Tuning an antibody Fv against a cyanobacterial single-stranded DNA-binding protein

The target is the single-stranded DNA-binding protein of Synechococcaceae cyanobacterium SM2_3_2: MNQVILIGHLTANPESRYFASGANVTHFRIAVDRPKPRENQPQTDFFHCQAWGKLGDIISEFTRMGHQVAVQGSIHIESYDYEGQLRWKTYVKAENVRFLTSKAEATRLTEVREATAV

The starting Fv is: VH: QVQLQESGPGLVKPSETLSLTCTVSGYSSIRDYVDGWIRQPPGKGLEWIGSIDFTLYTKYNPSLKTRVTISVDTSKNQFSLKLSSVTAADTAVYYCARMEVRPSPDGWYDYDEFEIWGQGTMVTVSS VL: QSALTQPPSASGSPGQSVTISCTGTSSDVEDAYYFSWYQQHPGKAPKLMIYEDSKRPSGVPDRFSGSKSGNTASLTVSGLQAEDEADYYCSSVEKKKYIVFGGGTKLTVL

Predicted starting complex, target first:
Amino acid sequence: MNQVILIGHLTANPESRYFASGANVTHFRIAVDRPKPRENQPQTDFFHCQAWGKLGDIISEFTRMGHQVAVQGSIHIESYDYEGQLRWKTYVKAENVRFLTSKAEATRLTEVREATAV
Amino acid sequence: QVQLQESGPGLVKPSETLSLTCTVSGYSSIRDYVDGWIRQPPGKGLEWIGSIDFTLYTKYNPSLKTRVTISVDTSKNQFSLKLSSVTAADTAVYYCARMEVRPSPDGWYDYDEFEIWGQGTMVTVSS
Amino acid sequence: QSALTQPPSASGSPGQSVTISCTGTSSDVEDAYYFSWYQQHPGKAPKLMIYEDSKRPSGVPDRFSGSKSGNTASLTVSGLQAEDEADYYCSSVEKKKYIVFGGGTKLTVL
Repeated sequence: MNQVILIGHLTANPESRYFASGANVTHFRIAVDRPKPRENQPQTDFFHCQAWGKLGDIISEFTRMGHQVAVQGSIHIESYDYEGQLRWKTYVKAENVRFLTSKAEATRLTEVREATAV
Repeated sequence: QVQLQESGPGLVKPSETLSLTCTVSGYSSIRDYVDGWIRQPPGKGLEWIGSIDFTLYTKYNPSLKTRVTISVDTSKNQFSLKLSSVTAADTAVYYCARMEVRPSPDGWYDYDEFEIWGQGTMVTVSS
Repeated sequence: QSALTQPPSASGSPGQSVTISCTGTSSDVEDAYYFSWYQQHPGKAPKLMIYEDSKRPSGVPDRFSGSKSGNTASLTVSGLQAEDEADYYCSSVEKKKYIVFGGGTKLTVL
């Protein structure tokens, strides 16, 4: 069984890619606060997520930096060779997403971001 | 190595439904893919018909959307095309294709693509 | 007519380089949309030569190269060989959803 459930906030707007084959993927990163962080340790964990197909399009359309989401999916770990050294990358492959930021809050976050843009 | 083979009638009468099946055979460990149908009328260019991805998300050419259905049968390793209400304008070579997406070491957003095509099957719409 | 415009023909002598252009009409397509290039010999299925604007699949010679500037993708075939004589199609995505092909370019090796 490979199941991950995360609740956190987007750290940036999602980024999407559209392939000439018809595939599409949306990448997003979420910040999840640690429940009992120790002194001198990080307070927040950051998770790189990807969503393919319809879910990817929904996330791209309806989420922005600062929005809170619940992500259900699986964790994927891939190894590769980089200049003779074994390297690893880890990401969450989203299967379901629930939007936890209300429509009113999403509108307010957009207005604040636009007012503070430099 | 994955291989694709189109099958179905080579002759279809006007106003009937064109029905094709693509059978996927061989081995691939790649689970992330898009299956598509492309056609080419004699002496003309390529036209995308539609696709279905591994999440079952369908996308169709807007000029054909009201007449086209693409579906999968994972138990038989097959995907299919139905094109209704055909006319002589639907006479073409029909190709099935699969695009497999592999993670690339070049970065978080980079993917290597590998695309497999069937040999094509000629479908003639004629009385 | 295709939303992607290609010249109907191109030619070059063996050993030379030829560039085939592919121009989209939409300014809505930014860095999120990729171009692909396909080679098709008569009677054969298309073969993917370039994806993601400039990447080559395994087994495609490095004399095939792709680039993009604005709404224009380019396929360059250097060191032309007789076997490069074929039809070439570009492809991209329109409105985040629809796959489009260019009209094709017949490359002749003189």

The site lies mostly on the target's strands. Light-chain loops meet target R17, Y18 and F19, and both chains flank the turn around target S21. CDR-H2 covers target W52 and the helix residues K54 and D57, while CDR-H3 reaches across target H27 toward Y80 and K89. Numbering is sequential along each chain rather than by an antibody scheme. Every complex here is modeled, and every outcome is a prediction drawn from those models, not a measurement.

1. The first mutant combines heavy-chain D32→W and Y111→K with light-chain Y34→R. D32 forms a salt bridge with target K93. Y111 lies against target F19, H27 and W52 and hydrogen-bonds to H27 and Q50, while Y34 contacts target R17 and F19. Predicted affinity falls sharply, so the starting Fv remains the working design. The mutant cannot be placed reliably on the target. Removing several well-connected side chains together probably costs too much, but no single swap can be blamed.

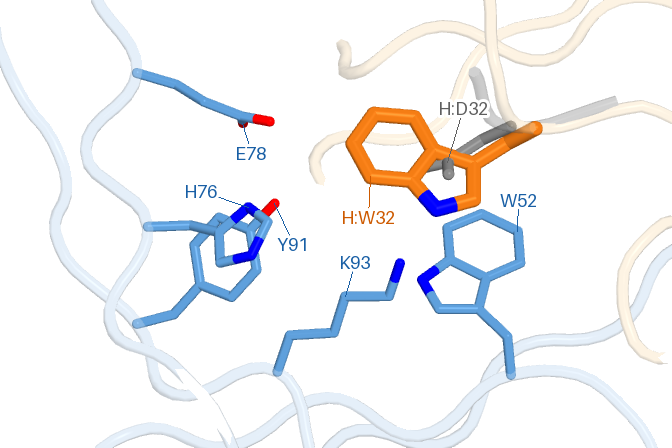
Heavy-chain D32→W, with the old side chain in gray, the new one in orange, and target W52, H76, E78, Y91 and K93 in blue. Here and below, any dashes link polar atoms that lie close in one sampled model; the discussion ignores those that don't recur across predictions.

2. Light-chain I99→V shortens a CDR-L3 residue resting on target A20, S21 and G22. Predicted affinity holds about level, and the swap is not kept. Valine still reaches A20 and S21 but leaves G22, suggesting that the extra carbon adds little at this turn.

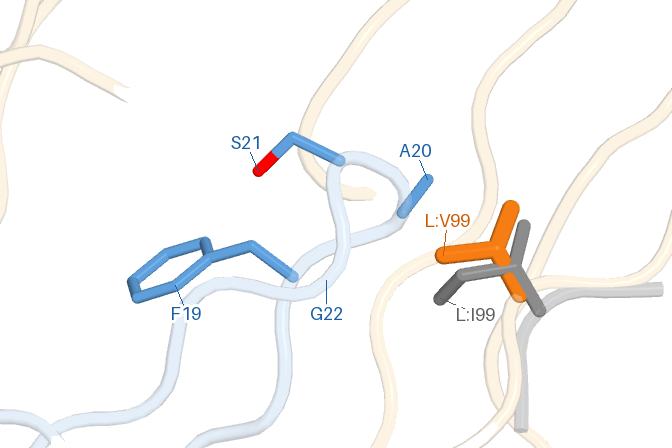
Light-chain I99→V beside target F19, A20, S21 and G22.

3. Heavy-chain D32→N and W108→K come together with light-chain I99→V. D32 pairs with target K93, W108 in CDR-H3 spreads over target H48, K89, T90 and Y91, and I99 sits on the turn. Predicted affinity rises, making this the working design. N32 hydrogen-bonds to target K93, K108 finds no lasting partner, and V99 only grazes the turn. Neither the salt bridge nor the tryptophan's broad contact appears essential. Since I99→V alone is neutral, the heavy-chain swaps are the likelier cause, though the contacts do not explain the gain.

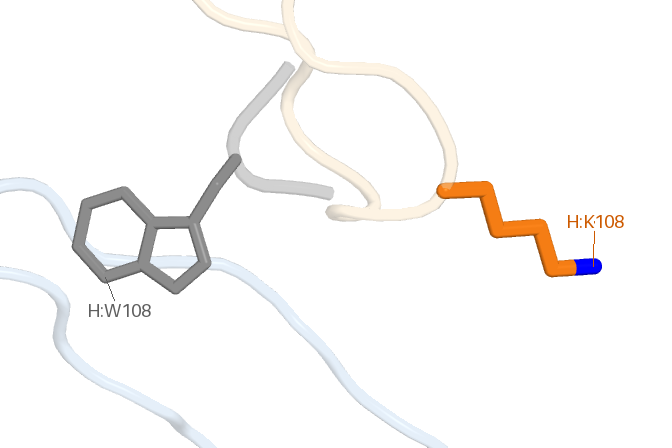
Heavy-chain W108→K, with the old binder laid onto the new pose and no target residue close enough to draw.

4. Heavy-chain P105→V replaces a CDR-H3 proline that now just brushes target Y80 and D81. The result is a rise in predicted affinity, and the swap is carried forward. Valine settles against Y80, while heavy-chain V34 gains contact with target S21 and heavy-chain F54 with target K93. A branched hydrophobic side chain suits an aromatic ring, and releasing proline's backbone constraint may help the loop reach it.

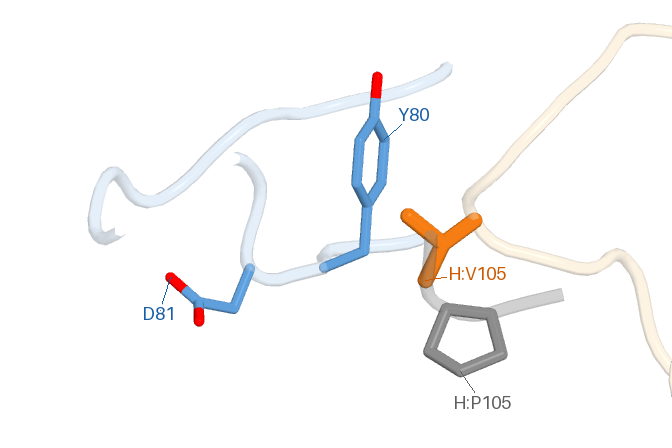
Heavy-chain P105→V near target Y80 and D81, with the old binder laid onto the new pose.

5. This mutant carries heavy-chain Y57→R and S104→I plus light-chain F35→V. Y57 lies along target G53, K54 and D57 and hydrogen-bonds to D57. S104 has a backbone hydrogen bond to target K89, and F35 skims target A20. Predicted affinity falls steeply, and the working design stands. R57 stays on G53 and K54 but loses D57 despite their opposite charges, and neither I104 nor V35 holds a contact. Heavy-chain F54 and T55 also slip off target K93 and W52, respectively, so a loosened CDR-H2 may be part of the cost.

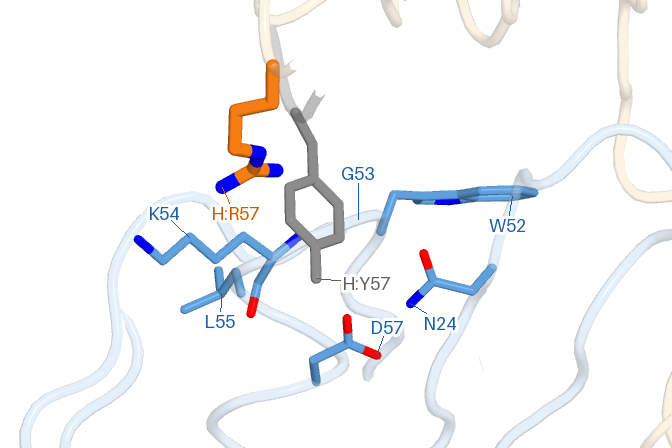
Heavy-chain Y57→R among target residues including W52, G53, K54 and D57.

6. Heavy-chain P103→V, G107→L and Y109→K all lie in CDR-H3. P103 touches target E78, the G107 backbone bonds to target K89, and Y109 contacts target E15, R17 and H27. There is little change in predicted affinity, and the mutant is set aside. All three new residues make only glancing contacts, which suggests that the old ones contribute little, unless opposing effects cancel.

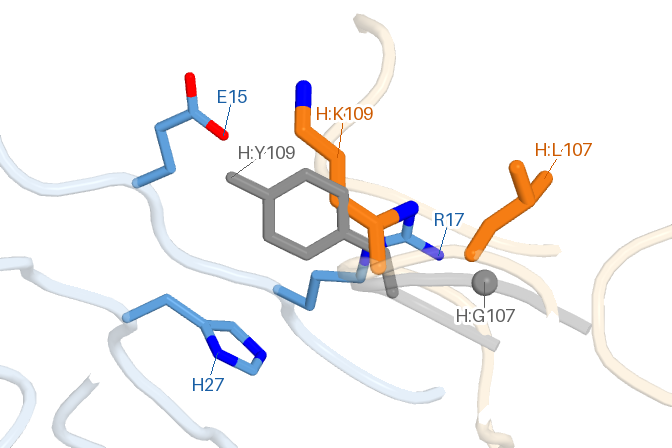
Heavy-chain G107→L and Y109→K with target E15, R17 and H27.

7. Heavy-chain R102→K and Y111→F accompany light-chain F35→I. R102 has no regular partner, and F35 is at the edge of target A20. Y111 nestles against target F19, V25 and W52 and hydrogen-bonds to target H27. Predicted affinity falls, so none is kept. K102 and I35 stay clear of the target. F111 preserves the ring packing but has no hydroxyl for H27, and heavy-chain T55 leaves target W52. The missing hydrogen bond is a plausible cause, although light-chain F35, also replaced in mutant 5, could matter as a structural support.

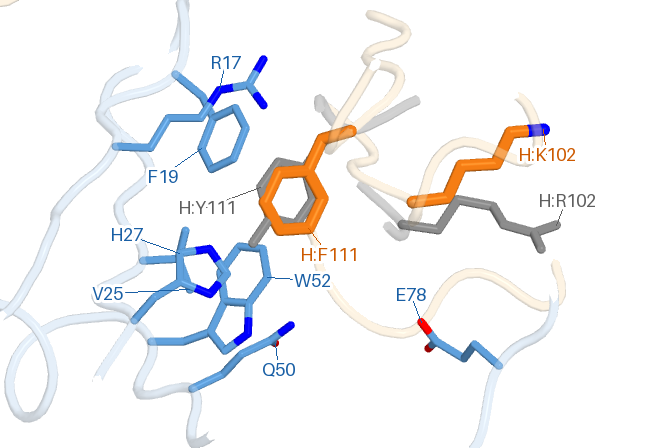
Heavy-chain Y111→F and R102→K with target residues including F19, V25, H27 and W52.

8. Here the swaps are heavy-chain V101→I and G107→L and light-chain V29→I. V101 sits against target F19 and W52, G107 bonds through its backbone to target K89, and V29 is off the interface. Predicted affinity rises, and all three enter the working design. I101 meets the same aromatic rings, L107 only brushes K89, and I29 remains out of contact. Isoleucine may fill the space by those rings more snugly, but no mutant tests it alone.

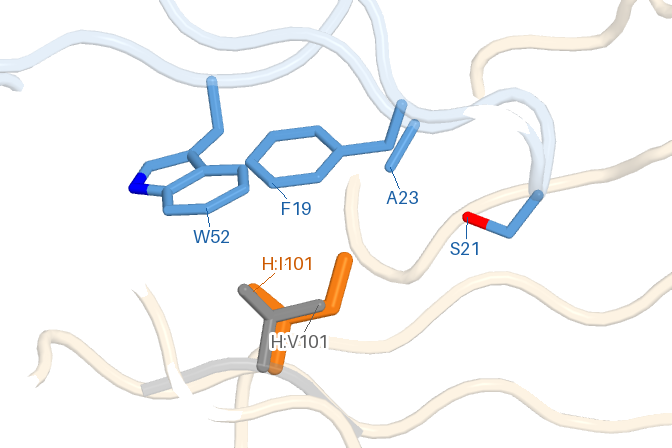
Heavy-chain V101→I with target F19, S21, A23 and W52.

9. Heavy-chain K59→R changes a CDR-H2 lysine that hydrogen-bonds to target N24 and the backbone of target G22. Predicted affinity falls, and lysine stays. Arginine keeps those bonds, presses against N24 and adds a salt bridge to target D57, so the contacts do not account for the loss. Its larger charged group may be harder to fit or to strip of water here.

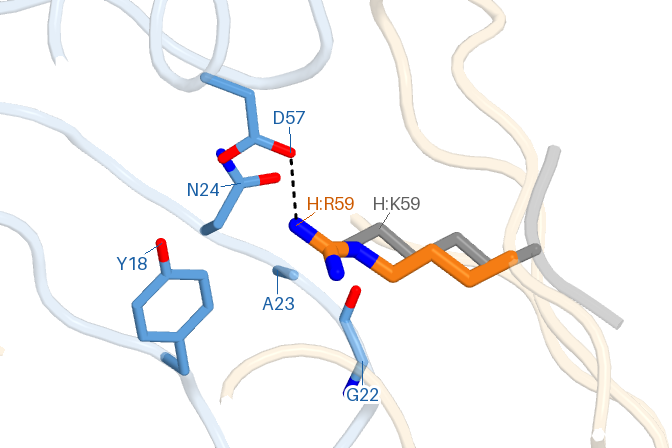
Heavy-chain K59→R near target Y18, G22, A23, N24 and D57.

10. The next mutant has heavy-chain L107→R, Y109→K and Y111→I. L107 grazes target K89, and Y109 currently has no stable contact. Y111 touches target F19, V25, H27 and W52, with hydrogen bonds to H27 and Q50. A fall in predicted affinity leaves the working design unchanged. R107 and I111 do not engage the target, K109 merely skims target S79, and CDR-H2 loses contacts with target W52 and K93. Because positions 107 and 109 tolerate swaps in mutant 6, losing Y111 is the likeliest cause.

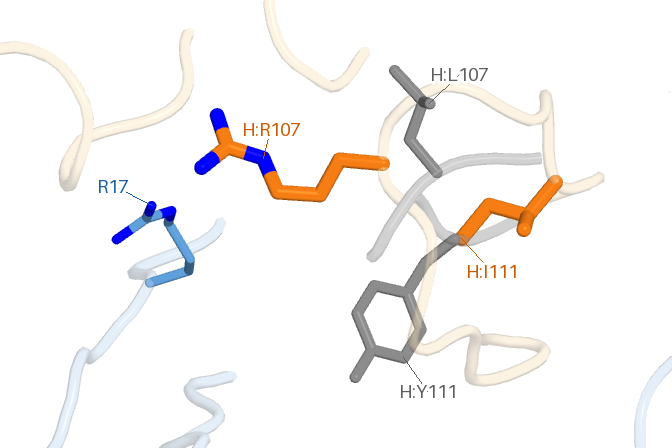
Heavy-chain Y111→I and L107→R with target R17, the old binder laid onto the new pose.

11. Heavy-chain K108→P and Y109→G are paired with light-chain K96→G. Of the old residues, only K96 has a firm contact, with target Y18. Predicted affinity hardly moves, and the swaps are dropped. P108 reaches target Y80 and G109 lightly touches target H27 and K89, while light-chain G96 and Y33 are both off Y18. Gains and losses may balance, or these contacts may simply count for little.

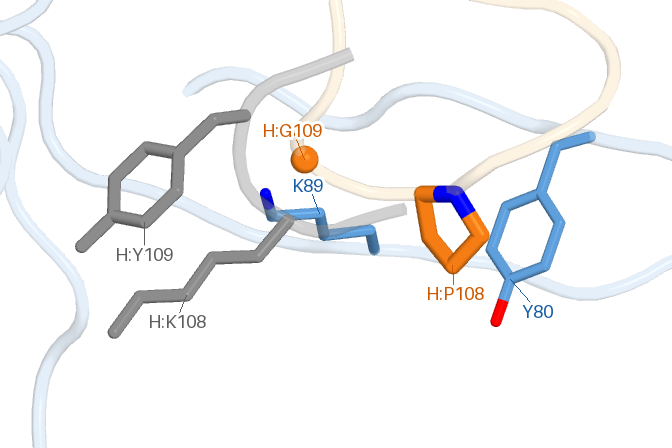
Heavy-chain Y109→G and K108→P with target Y80 and K89, the old binder laid onto the new pose.

12. Heavy-chain V34→M, M99→Y and E113→V alter residues around the target's turn. V34 touches target S21 and A23, M99 touches S21, and E113 leans on target F19. Predicted affinity falls a long way, and the mutant is discarded. With no dependable model of the complex, the new contacts are unknown. The bulkier residues at 34 and 99 may crowd the turn, though losing the glutamate could also contribute.

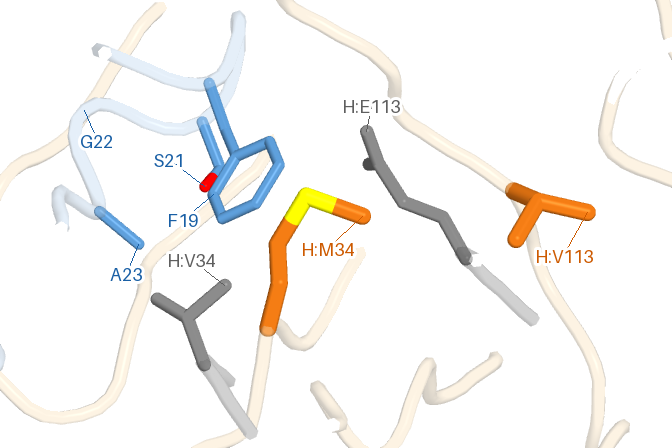
Heavy-chain V34→M and E113→V beside target F19, S21, G22 and A23.

13. Heavy-chain V34→A joins light-chain A32→Y and Y34→A. The valine rests on target S21 and A23. Both light-chain residues hydrogen-bond backbone to backbone with target Y18, and the tyrosine also lies against target R17 and F19. Predicted affinity rises, and this becomes the working design. Both new alanines make only faint contact and light-chain Y32 has none that persists, but heavy-chain S51 gains a hydrogen bond to the backbone of target S21. A smaller residue at heavy-chain 34 may let the turn seat better. That fits mutant 12, although neither mutant isolates the position.

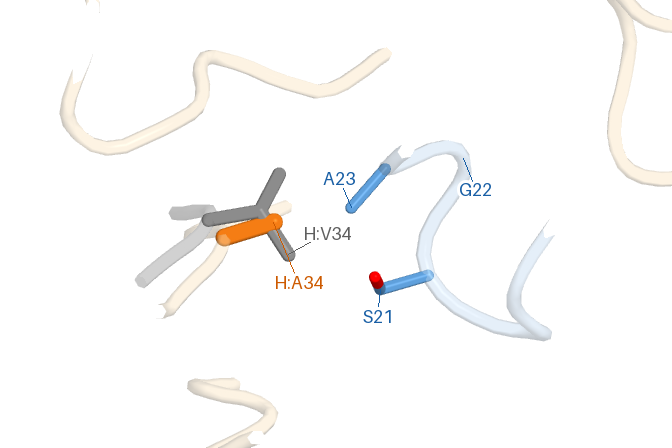
Heavy-chain V34→A beside target S21, G22 and A23.

14. Heavy-chain D35→L and L56→R come with light-chain K96→N. Neither heavy-chain residue holds a target contact, while K96 lies on target Y18. Predicted affinity is essentially unchanged, and the working design is retained. L35 and R56 remain unengaged and N96 still meets Y18, so that contact does not seem to need a positive charge.

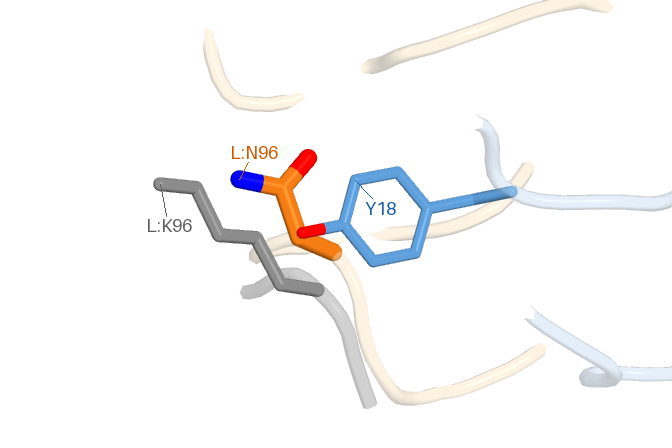
Light-chain K96→N next to target Y18.

The best design overall is mutant 13, with predicted affinity far above the start and a confidently modeled interface. It carries heavy-chain D32→N, V34→A, V101→I, P105→V, G107→L and W108→K, and light-chain V29→I, A32→Y, Y34→A and I99→V.

Its sequence is: VH: QVQLQESGPGLVKPSETLSLTCTVSGYSSIRNYADGWIRQPPGKGLEWIGSIDFTLYTKYNPSLKTRVTISVDTSKNQFSLKLSSVTAADTAVYYCARMEIRPSVDLKYDYDEFEIWGQGTMVTVSS VL: QSALTQPPSASGSPGQSVTISCTGTSSDIEDYYAFSWYQQHPGKAPKLMIYEDSKRPSGVPDRFSGSKSGNTASLTVSGLQAEDEADYYCSSVEKKKYVVFGGGTKLTVL

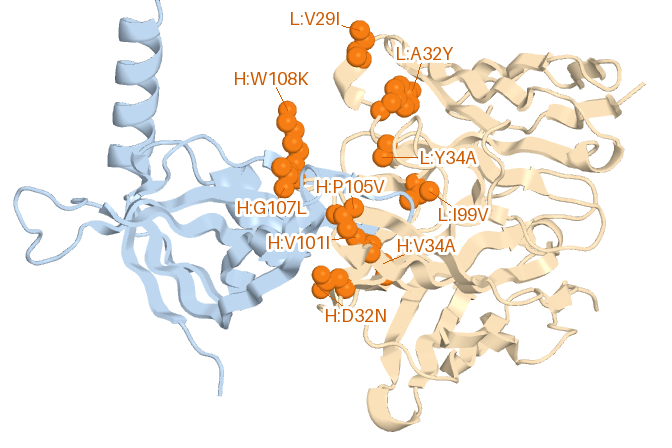
The whole final complex, with the target in pale blue, the binder in pale orange, and side chains that differ from the start as orange spheres.

For this target, the predictions favor hydrophobic cover over its F19 and W52, with hydrogen bonds around the edge. On the heavy chain, that means tyrosine at 111, supplying both a ring and a hydroxyl for target H27, isoleucine at 101, and F54 and T55 against target W52. Heavy-chain Y57 suits the helix at target D57, and heavy-chain N32 serves target K93 without a charge. The clearest evidence comes from single swaps, which favor lysine over arginine at heavy-chain 59 and valine over proline at heavy-chain 105, even though the latter's contact with target Y80 does not persist in the final model.

The turn at target S21 seems to prefer room, with a small residue at heavy-chain 34 and heavy-chain S51 and M99 alongside. Light-chain Y33, V93 and K96 cover target Y18, and the acidic heavy-chain D110 and light-chain E52 pair with target R17. Heavy-chain 107 to 109 and light-chain 96 accept varied side chains. The predictions go against mutants that crowd the turn or replace heavy-chain Y57 or Y111, though those swaps always come with others, and an added salt bridge is no guarantee of higher predicted affinity.